The target was the ArnR1-like winged helix-turn-helix domain-containing protein from Nitrososphaerota.

Target sequence: MKTLTDNNKQKSKPYLGIVEYLDFLLEATKKVNPTLRNVATVAKTISKYKYFETKSQLNKKLPKTMQYPTFNFILDYLQKTNMIQLNPDGSIVWIYPTNQKLKKRISQAKSL

Starting minibinder sequence: DDADYFLSQLEGVIEWSEDDGRHILAIFRKDASEEEISRAVKRGGKYAKKHNADIYVFRDENGNIRGILIELN

Co-folded model of the target and the binder:
């Protein structure tokens, strides 16, 4: 019987605190460093269309072809900052909350 | 009716509600699988695109997805 308590030493880290996330960014951008314009372009495209079935469909909607390392970095960033949900099958959903009333409602739902 | 069908297709959900015709809230069971959650978020994304609505995924303190909220325009 597998133990119920300790299946994965990395199990609690889909979120980062602000300081830990800044450290992550400093290290990660040593290898791939997208411009803020690149990030804004991808984010704006996803926010406009709300949903893409695949990464390829999203990439085709960008105004310029983007190299996959840069593109994947940006998608990971947008997911870690809770602007998108990137599903395992490659589908992408825009999930950024747009008003305080929505934030408050979400907070109340979490207490359930 | 379209919202009812969308909600009926969600897996792993223990509670849902519709508020003033502008909000749809679905809350996952604690033990909902990653696959169930992923399919639900994908369905929500398609619904939001179809209706030009906004969707939000909310999480617990460990980052686990607890539910989805859709705001209709």
């Amino acid at each position: 019987m597998k133990t119920l308590t300790d299946n994965n030493k990395q199990k609690s880290k889909p979120y980062l605190g602000i300081v830990e996330y800044l450290d992550f960014l400093l290290e990660a951008t040593k290898k791939v460093n997208p411009t803020l314009r690149n990030v804004a372009t991808v984010a704006k495209t996803i926010s406009k269309y709300k949903y893409f079935e695949t990464k390829s469909q999203l990439n085709k909607k960008l105004p310029k072809t983007m190299q996959y390392p840069t593109f994947n970095f940006i998608l990971d960033y947008l997911q870690k900052t809770n602007m998108i949900q990137l599903n395992p099958d490659g589908s992408i959903v825009w999930i950024y909350p747009t008003n305080q009333k929505l934030k408050k409602r979400i907070s109340q739902a979490k207490s359930l | 009716d379209d919202a009812d069908y969308f909600l009926s297709q969600l897996e792993g959900v223990i509670e849902w509600s519709e508020d003033d015709g502008r909000h749809i809230l679905a809350i996952f069971r604690k033990d909902a699988s990653e696959e169930e959650i992923s399919r639900a978020v994908k369905r929500g994304g398609k619904y939001a695109k179809k209706h030009n609505a906004d969707i939000y995924v909310f999480r617990d303190e460990n980052g686990n997805i607890r539910g989805i909220l859709i705001e209709l325009n």

All structures and binding effects described here were computed, and none has been tested by experiment.

## Variant 1: positions 11, 37 and 71

The binder received three changes: glutamate 11 to serine, isoleucine 37 to valine and glutamate 71 to leucine. Only Glu71, on strand 4, had a steady target contact, a hydrogen bond to Asn99.

Predicted binding was stronger, and this variant became the parent sequence. Leu71 lay against the target's Lys101, Leu102 and Arg105, although binder Asp19 lost its salt bridge to Arg105. Lysine and arginine have long nonpolar stems, so this patch plausibly suited leucine, but the other changes may have contributed.

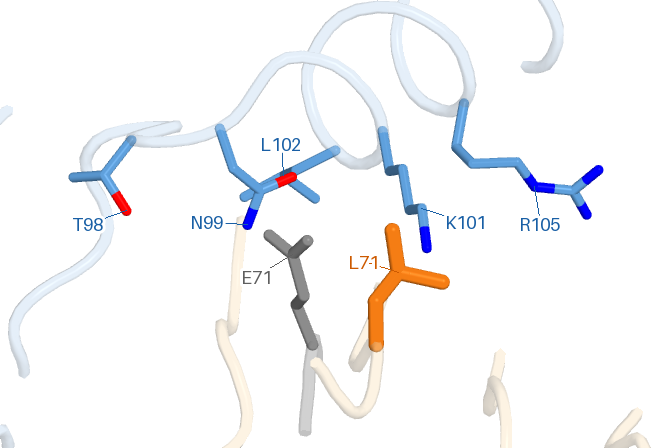
Glutamate 71 to leucine near target Asn99, Lys101, Leu102 and Arg105, with the old side chain gray, the new one orange and target residues blue. In every panel, a dashed line is a polar contact in that particular model; the text goes by what most predictions agree on, which may be fewer bonds.

## Variant 2: position 57

On binder strand 3, valine 57 to arginine replaced a side chain that rested on the target's Ile95.

The change was predicted to destabilize the complex severely and was discarded. No reliable binding arrangement emerged. A long, charged side chain probably could not fit this nonpolar contact or make up for the water it had to shed.

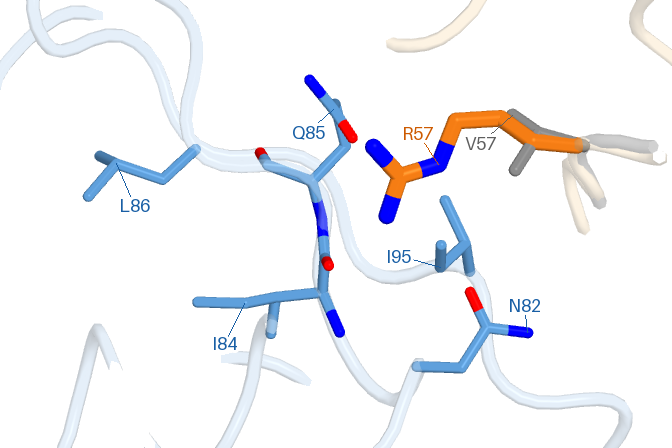
Valine 57 to arginine, overlaid on the parent pose near target Gln85 and Ile95.

## Variant 3: positions 23 and 30

Histidine 23 to glutamate was paired with lysine 30 to glutamate. His23, on binder strand 2, hydrogen-bonded to the target's Arg105, while Lys30 sat in a loop without a steady target contact.

The pair was predicted to boost binding, and both changes were kept. Glu23 lay along Arg105 and formed a salt bridge with it, while binder Leu71 lost contact with that arginine. Charge pairing was the likeliest benefit, though it was not tested alone.

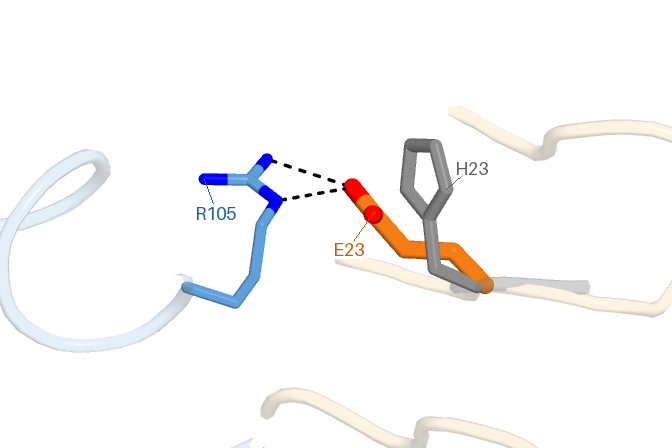
Histidine 23 to glutamate beside target Arg105.

## Variant 4: positions 44, 49 and 56

This variant combined glycine 44 to alanine, lysine 49 to histidine and tyrosine 56 to isoleucine. On binder helix 2, Gly44 had no steady partner, while Lys49 leaned on target Tyr51 and hydrogen-bonded to its backbone. Tyr56, on strand 3, touched target Pro97 and Ile106.

Predicted binding was weaker, so the parent sequence stayed. His49 bonded to the backbone of target Tyr49 instead, and Ile56 added target Leu102 to its contacts. Binder Ser38 and Ala48 gained contacts, but Ala53, Asp54 and Ile55 lost theirs with target Lys50, Asn99 and Val93, suggesting that strand 3 sat less snugly.

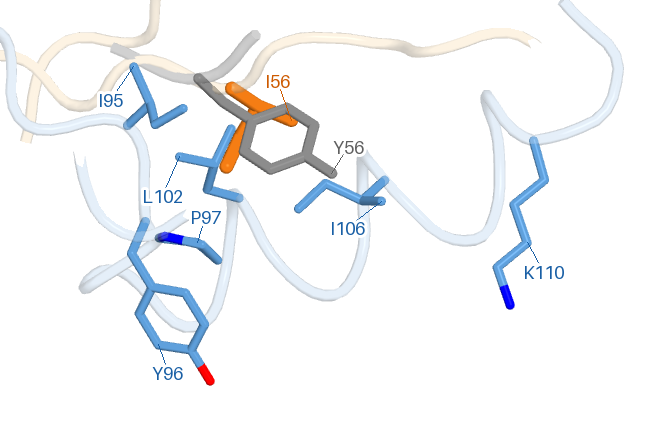
Tyrosine 56 to isoleucine near target Pro97, Leu102 and Ile106.

## Variant 5: positions 19, 57 and 58

The changes were aspartate 19 to lysine, valine 57 to leucine and phenylalanine 58 to lysine. Asp19, on strand 1, no longer had a steady partner. On strand 3, Val57 touched target Ile95, and Phe58 covered target Ile106, Ala109 and Lys110.

The combination was predicted to be harmless but offered no gain and was not kept. Lys19 made no steady contact, Leu57 additionally reached target Gln85, and Lys58 retained only Ile106. Added packing at one position may have offset lost packing at the next.

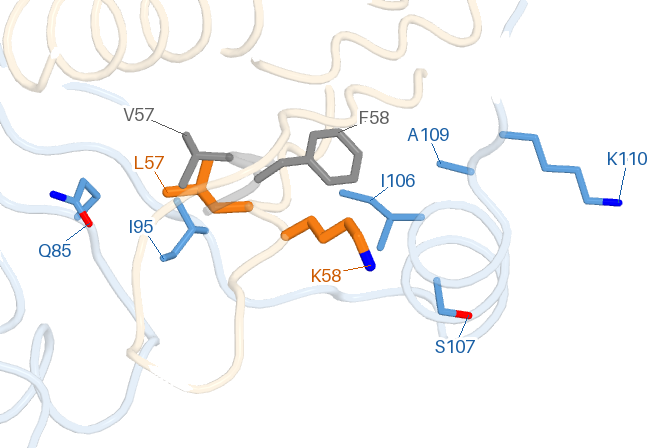
Phenylalanine 58 to lysine and valine 57 to leucine near target Gln85, Ile95, Ile106, Ala109 and Lys110.

## Variant 6: positions 45 and 53

Glycine 45 to tyrosine came with alanine 53 to leucine. Gly45, on helix 2, grazed target Tyr51 and Val93, and Ala53, on strand 3, made a backbone hydrogen bond to target Lys50.

Predicted binding was far weaker, and the variant was dropped. The modeled binder found no dependable placement. Glycine lets a helix approach a surface closely, so a tyrosine ring may have had no room, although Leu53 could also have interfered.

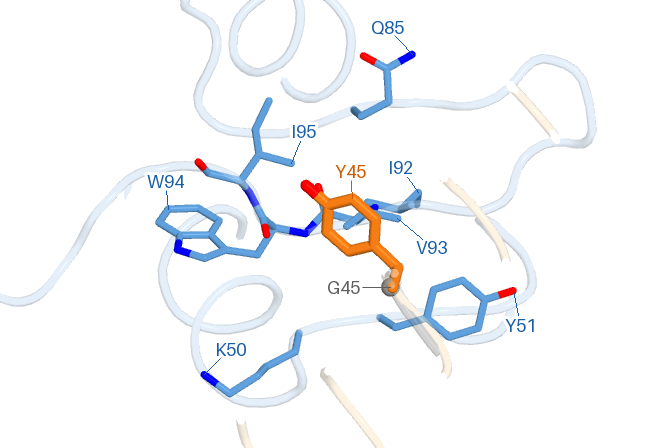
Glycine 45 to tyrosine, overlaid on the parent pose near target Tyr51 and Val93.

## Variant 7: positions 42, 52 and 53

This variant carried lysine 42 to histidine, asparagine 52 to isoleucine and alanine 53 to isoleucine. Lys42, on helix 2, touched target Tyr51 and Ser91 and formed salt bridges with Glu53 and Asp89. The binder's loop residue Asn52 brushed target Lys50, to which binder Ala53 made its backbone bond.

The set was predicted to be very harmful and was rejected. His42 hydrogen-bonded to Tyr51, Asp89 and Ser91, but the salt bridges vanished, as did the backbone bonds made by binder positions 49 and 53. A mostly neutral histidine probably served the acidic patch poorly, and a branched Ile53 may have added to the cost.

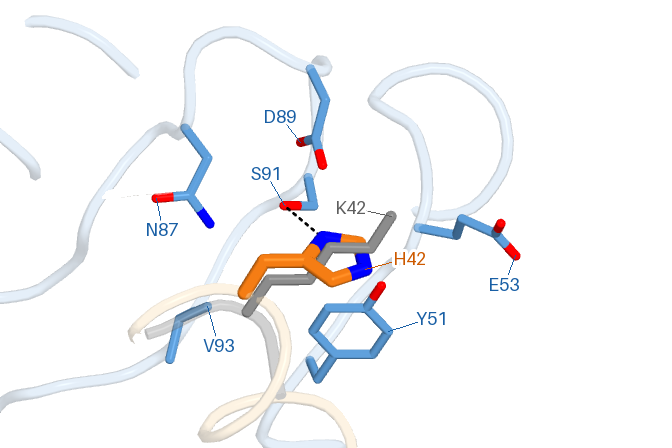
Lysine 42 to histidine near target Tyr51, Glu53, Asp89 and Ser91.

## Variant 8: positions 55 and 71

Isoleucine 55 to glutamine was combined with leucine 71 to isoleucine. Ile55, on strand 3, sat against target Val93, and Leu71 against target Lys101 and Leu102.

These changes were predicted to diminish binding sharply and were not retained. No trustworthy pose remained to inspect. Placing a polar amide against Val93 was a plausible cause, though the different branching of Ile71 could have mattered too.

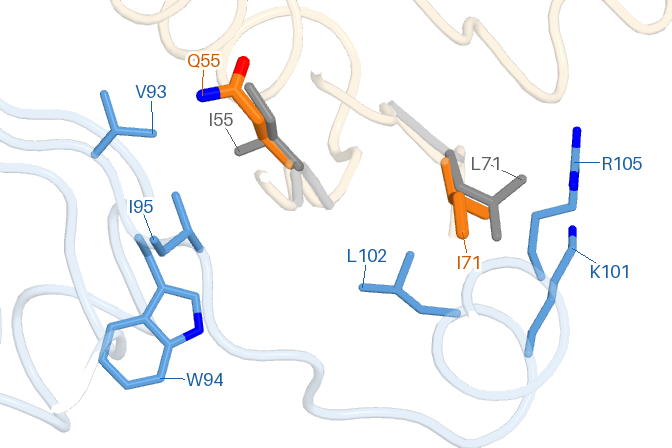
Leucine 71 to isoleucine and isoleucine 55 to glutamine, overlaid on the parent pose near target Val93, Lys101 and Leu102.

## Variant 9: positions 25, 46 and 53

The changes were leucine 25 to alanine, lysine 46 to leucine and alanine 53 to valine. Leu25, on strand 2, skimmed target Arg105. Lys46, on helix 2, touched target Tyr51 and formed a salt bridge with Glu53, while binder Ala53 bonded to target Lys50.

The variant was predicted to destabilize the complex and was set aside. Leu46 kept the Tyr51 contact without the salt bridge, Val53 only grazed Lys50, and Ala25 had no steady partner. Binder Ile55 and Leu69 also lost packing. Several small losses probably added up.

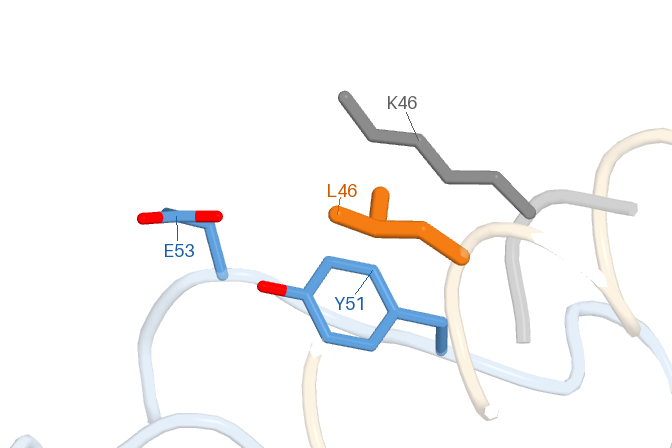
Lysine 46 to leucine beside target Tyr51 and Glu53.

## Variant 10: positions 52 and 56

Asparagine 52 to aspartate accompanied tyrosine 56 to isoleucine. Asn52 lay at the edge of target Lys50, and Tyr56 rested on target Pro97 and Ile106.

Predicted binding was weaker, leaving the parent sequence in place. Asp52 formed no salt bridge with Lys50. Ile56 again reached target Leu102, but binder Ile55, Leu69 and Leu71 lost contact with target Val93, Ile106 and Lys101, respectively. The resemblance to variant 4 suggested that the tyrosine ring helped seat the neighboring residues.

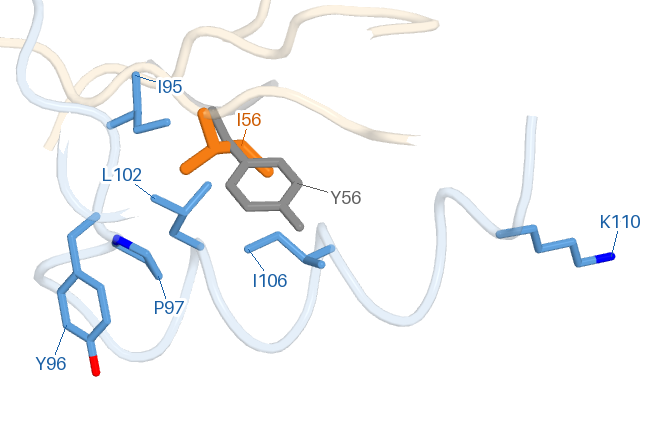
Tyrosine 56 to isoleucine among target Ile95, Pro97, Leu102 and Ile106.

## Variant 11: position 33

Serine 33 to threonine altered a binder loop residue with no steady target contact.

Predicted binding was essentially unchanged, and serine stayed. Thr33 made no lasting contact either, so its extra methyl group presumably had nothing on the target to act on.

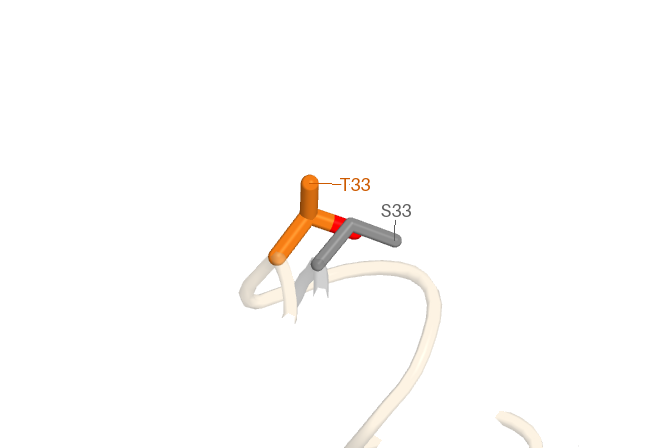
Serine 33 to threonine, with no target residue close enough to draw.

## Variant 12: position 57

Valine 57 to leucine was now made alone, at the strand 3 position that touched target Ile95.

It was predicted to stabilize the complex and entered the parent sequence. Leu57 kept Ile95 and extended to target Gln85, apparently filling spare room without the charge or length of arginine. This also implied that one or both new lysines in variant 5 had canceled its benefit.

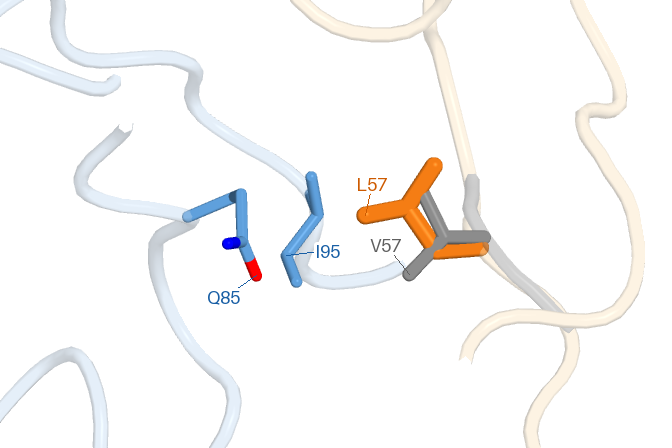
Valine 57 to leucine beside target Gln85 and Ile95.

## Variant 13: positions 23, 49 and 65

This variant joined glutamate 23 to leucine, lysine 49 to arginine and isoleucine 65 to methionine. Glu23 formed a salt bridge with target Arg105, Lys49 touched target Tyr51 and bonded to its backbone, and the loop residue Ile65 brushed target Gln85.

Predicted binding was much weaker, and none of the changes was kept. Arg49 preserved the Tyr51 contacts and added target Tyr49, while Met65 remained peripheral. Leu23 still touched Arg105 but could not pair with its charge. That loss may have mattered, yet binder Glu18 picked up a bridge to Arg105. With binder Asp54 and Arg59 also losing hydrogen bonds, the contacts gave no single explanation.

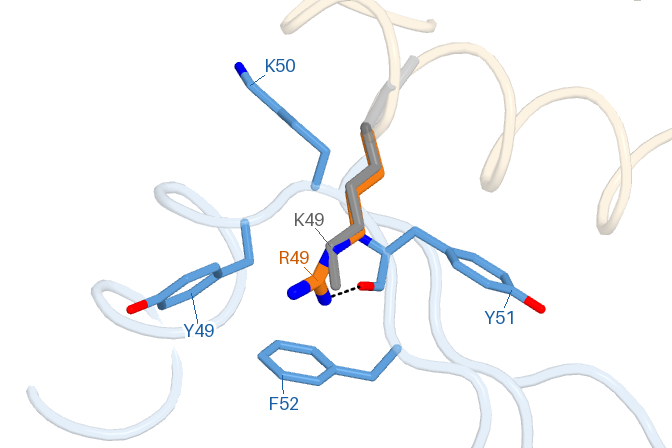
Lysine 49 to arginine near target Tyr49 and Tyr51.

## Variant 14: positions 34 and 52

Glutamate 34 to glutamine was paired with asparagine 52 to aspartate. Glu34, on helix 2, made glancing contact with target Lys11, as Asn52 did with target Lys50.

The pair was predicted to be neutral and was not adopted. Gln34 skimmed target Asn7, Lys9 and Gln10, and Asp52 still only brushed Lys50. The apparent tolerance of Asp52 pointed to Ile56 as the likelier liability in variant 10.

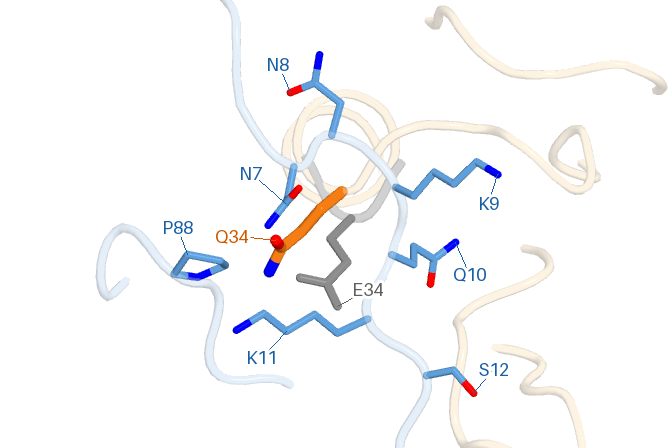
Glutamate 34 to glutamine near target Asn7, Lys9, Gln10 and Lys11.

## Variant 15: positions 14, 34 and 55

The changes were isoleucine 14 to lysine, glutamate 34 to glutamine and isoleucine 55 to valine. Ile14, on strand 1, had no steady partner, Glu34 grazed target Lys11, and Ile55 rested on target Val93.

Together they were predicted to be helpful, and all were carried forward. Val55 kept Val93, Gln34 lightly touched target Pro88, and Lys14 made no steady contact. Binder Lys49 lost its hydrogen bond to target Tyr51, and binder Lys42 its packing against target Asp89, though not the salt bridge. These contacts did not explain the gain.

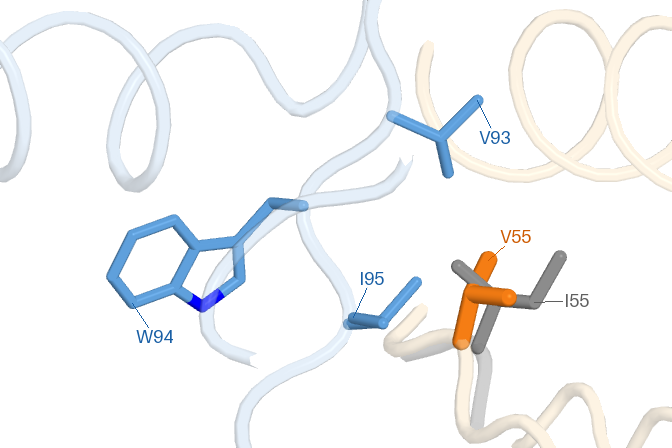
Isoleucine 55 to valine near target Val93, Trp94 and Ile95.

## Variant 16: positions 23, 30 and 45

This variant combined glutamate 23 to arginine, glutamate 30 to lysine and glycine 45 to alanine. Glu23 paired with target Arg105, Glu30 had no steady partner, and Gly45 lay just within reach of target Tyr51 and Val93.

The set was predicted to destabilize the complex greatly and was discarded. The binder could not be placed with confidence. Arg23 may have repelled Arg105, and even a methyl group at position 45 may have crowded the target.

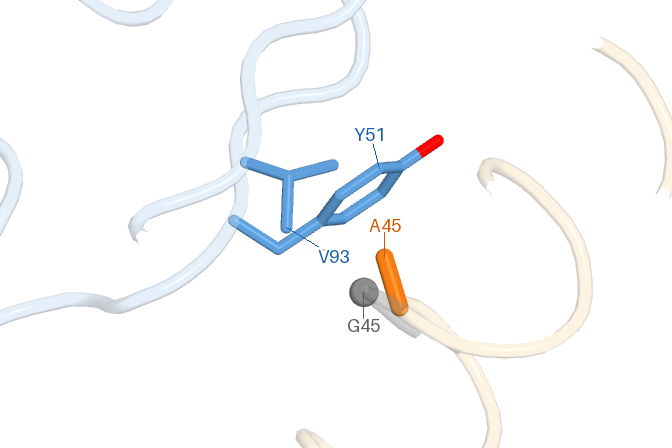
Glycine 45 to alanine beside target Tyr51 and Val93.

## Variant 17: positions 34, 42 and 53

Glutamine 34 to leucine came with lysine 42 to arginine and alanine 53 to glutamate. Gln34 brushed target Pro88, and Ala53 now only grazed target Lys50. Binder Lys42 touched target Tyr51 and bridged Glu53 and Asp89.

The changes were predicted to diminish binding, so the parent sequence stood. Leu34 gained packing against target Gln10 and Pro88 and a backbone bond to Asn8. Arg42 kept only the Asp89 salt bridge, and the binder's new Glu53 formed none with Lys50. Binder Asp54 also lost its bond to target Asn99. The polar losses may have outweighed the added contacts.

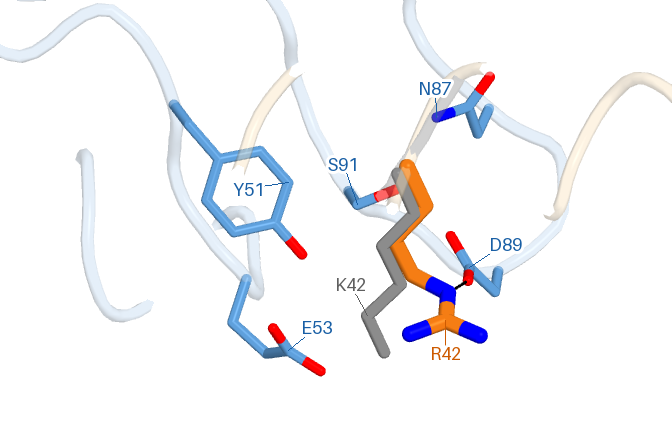
Lysine 42 to arginine near target Tyr51, Glu53, Asp89 and Ser91.

## Variant 18: position 57

Leucine 57 to tyrosine replaced the binder side chain lying against target Gln85 and Ile95.

Predicted binding was far weaker, and leucine stayed. Tyr57 kept only Ile95, and the binder shifted. Despite new backbone bonds elsewhere, binder Lys42, Val55 and Arg59 lost their links to target Glu53, Val93 and Gln85. The rigid ring was probably too large for a site that accommodated valine and leucine.

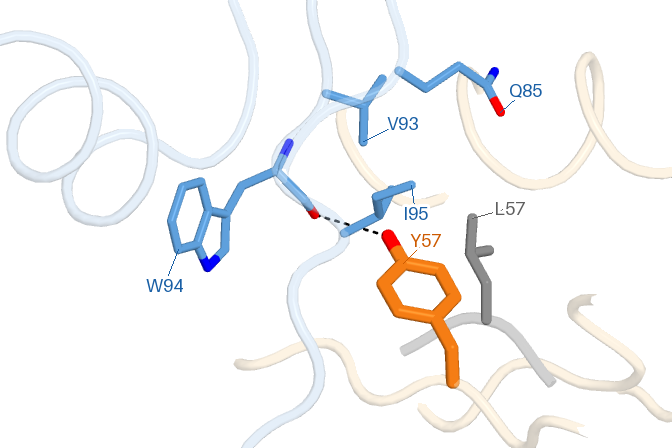
Leucine 57 to tyrosine near target Gln85, Val93 and Ile95.

## Variant 19: positions 35, 41 and 45

Helix 2 received glutamate 35 to tyrosine, valine 41 to methionine and glycine 45 to methionine. Glu35 had no steady partner, Val41 sat against target Gln85 and Val93, and Gly45 skimmed target Tyr51 and Val93.

The variant was predicted to be highly harmful and was rejected. No credible bound arrangement appeared, perhaps because the methionines held the helix away from the target. Every variant replacing Gly45 had ended this way, although each carried other changes too.

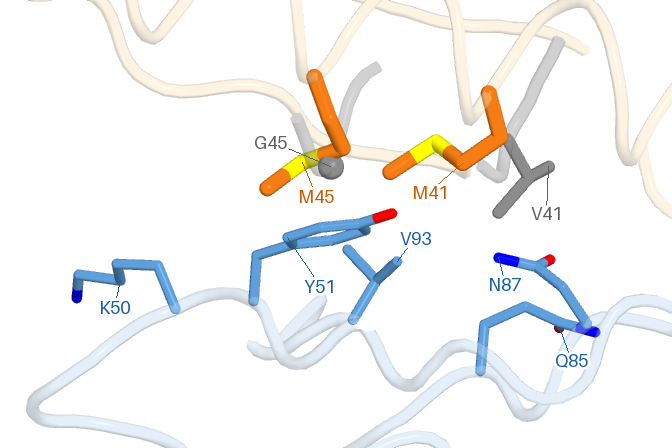
Valine 41 to methionine and glycine 45 to methionine near target Tyr51, Gln85 and Val93.

## The resulting design

Variant 15, which inherited the changes of variants 1, 3 and 12, was the best overall. Its predicted binding was far stronger than that of the starting design, and its interface was modeled with confidence.

Final sequence: DDADYFLSQLSGVKEWSEDDGREILAIFREDASQEEVSRAVKRGGKYAKKHNADVYLFRDENGNIRGILILLN

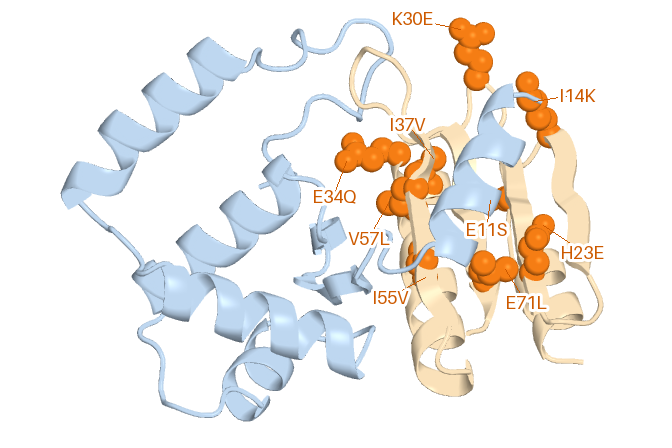
The final complex, with the target pale blue, the binder pale orange and side chains that differ from the start as orange spheres.

The predictions favored nonpolar packing along the binder's strands: a branched aliphatic residue at 55 against target Val93, and leucine at 57 against target Gln85 and Ile95, the only gain traced to a single change. Aromatic rings at 56 and 58 appeared to suit target Pro97, Ile106, Ala109 and Lys110, while leucines at 69 and 71 covered target Lys101, Leu102, Arg105 and Ile106. On helix 2, compact Val41 and Gly45 were preferred opposite target Val93.

Around this core, the predictions favored complementary polar groups. Binder Glu23 paired with target Arg105, and binder Asp54 with target Lys50. Lysines at 42, 46 and 49 lay against target Tyr51, with the first two bridging target Glu53 and the first also Asp89. Binder Arg59 hydrogen-bonded to target Asn82 and Gln85.

The clearest things to avoid were arginine and tyrosine at 57. Less certainly, because the changes came in groups, the predictions disfavored enlarging Gly45 or Ala53, making position 55 polar, removing the ring at 56, and giving up the salt bridges at 23, 42 and 46.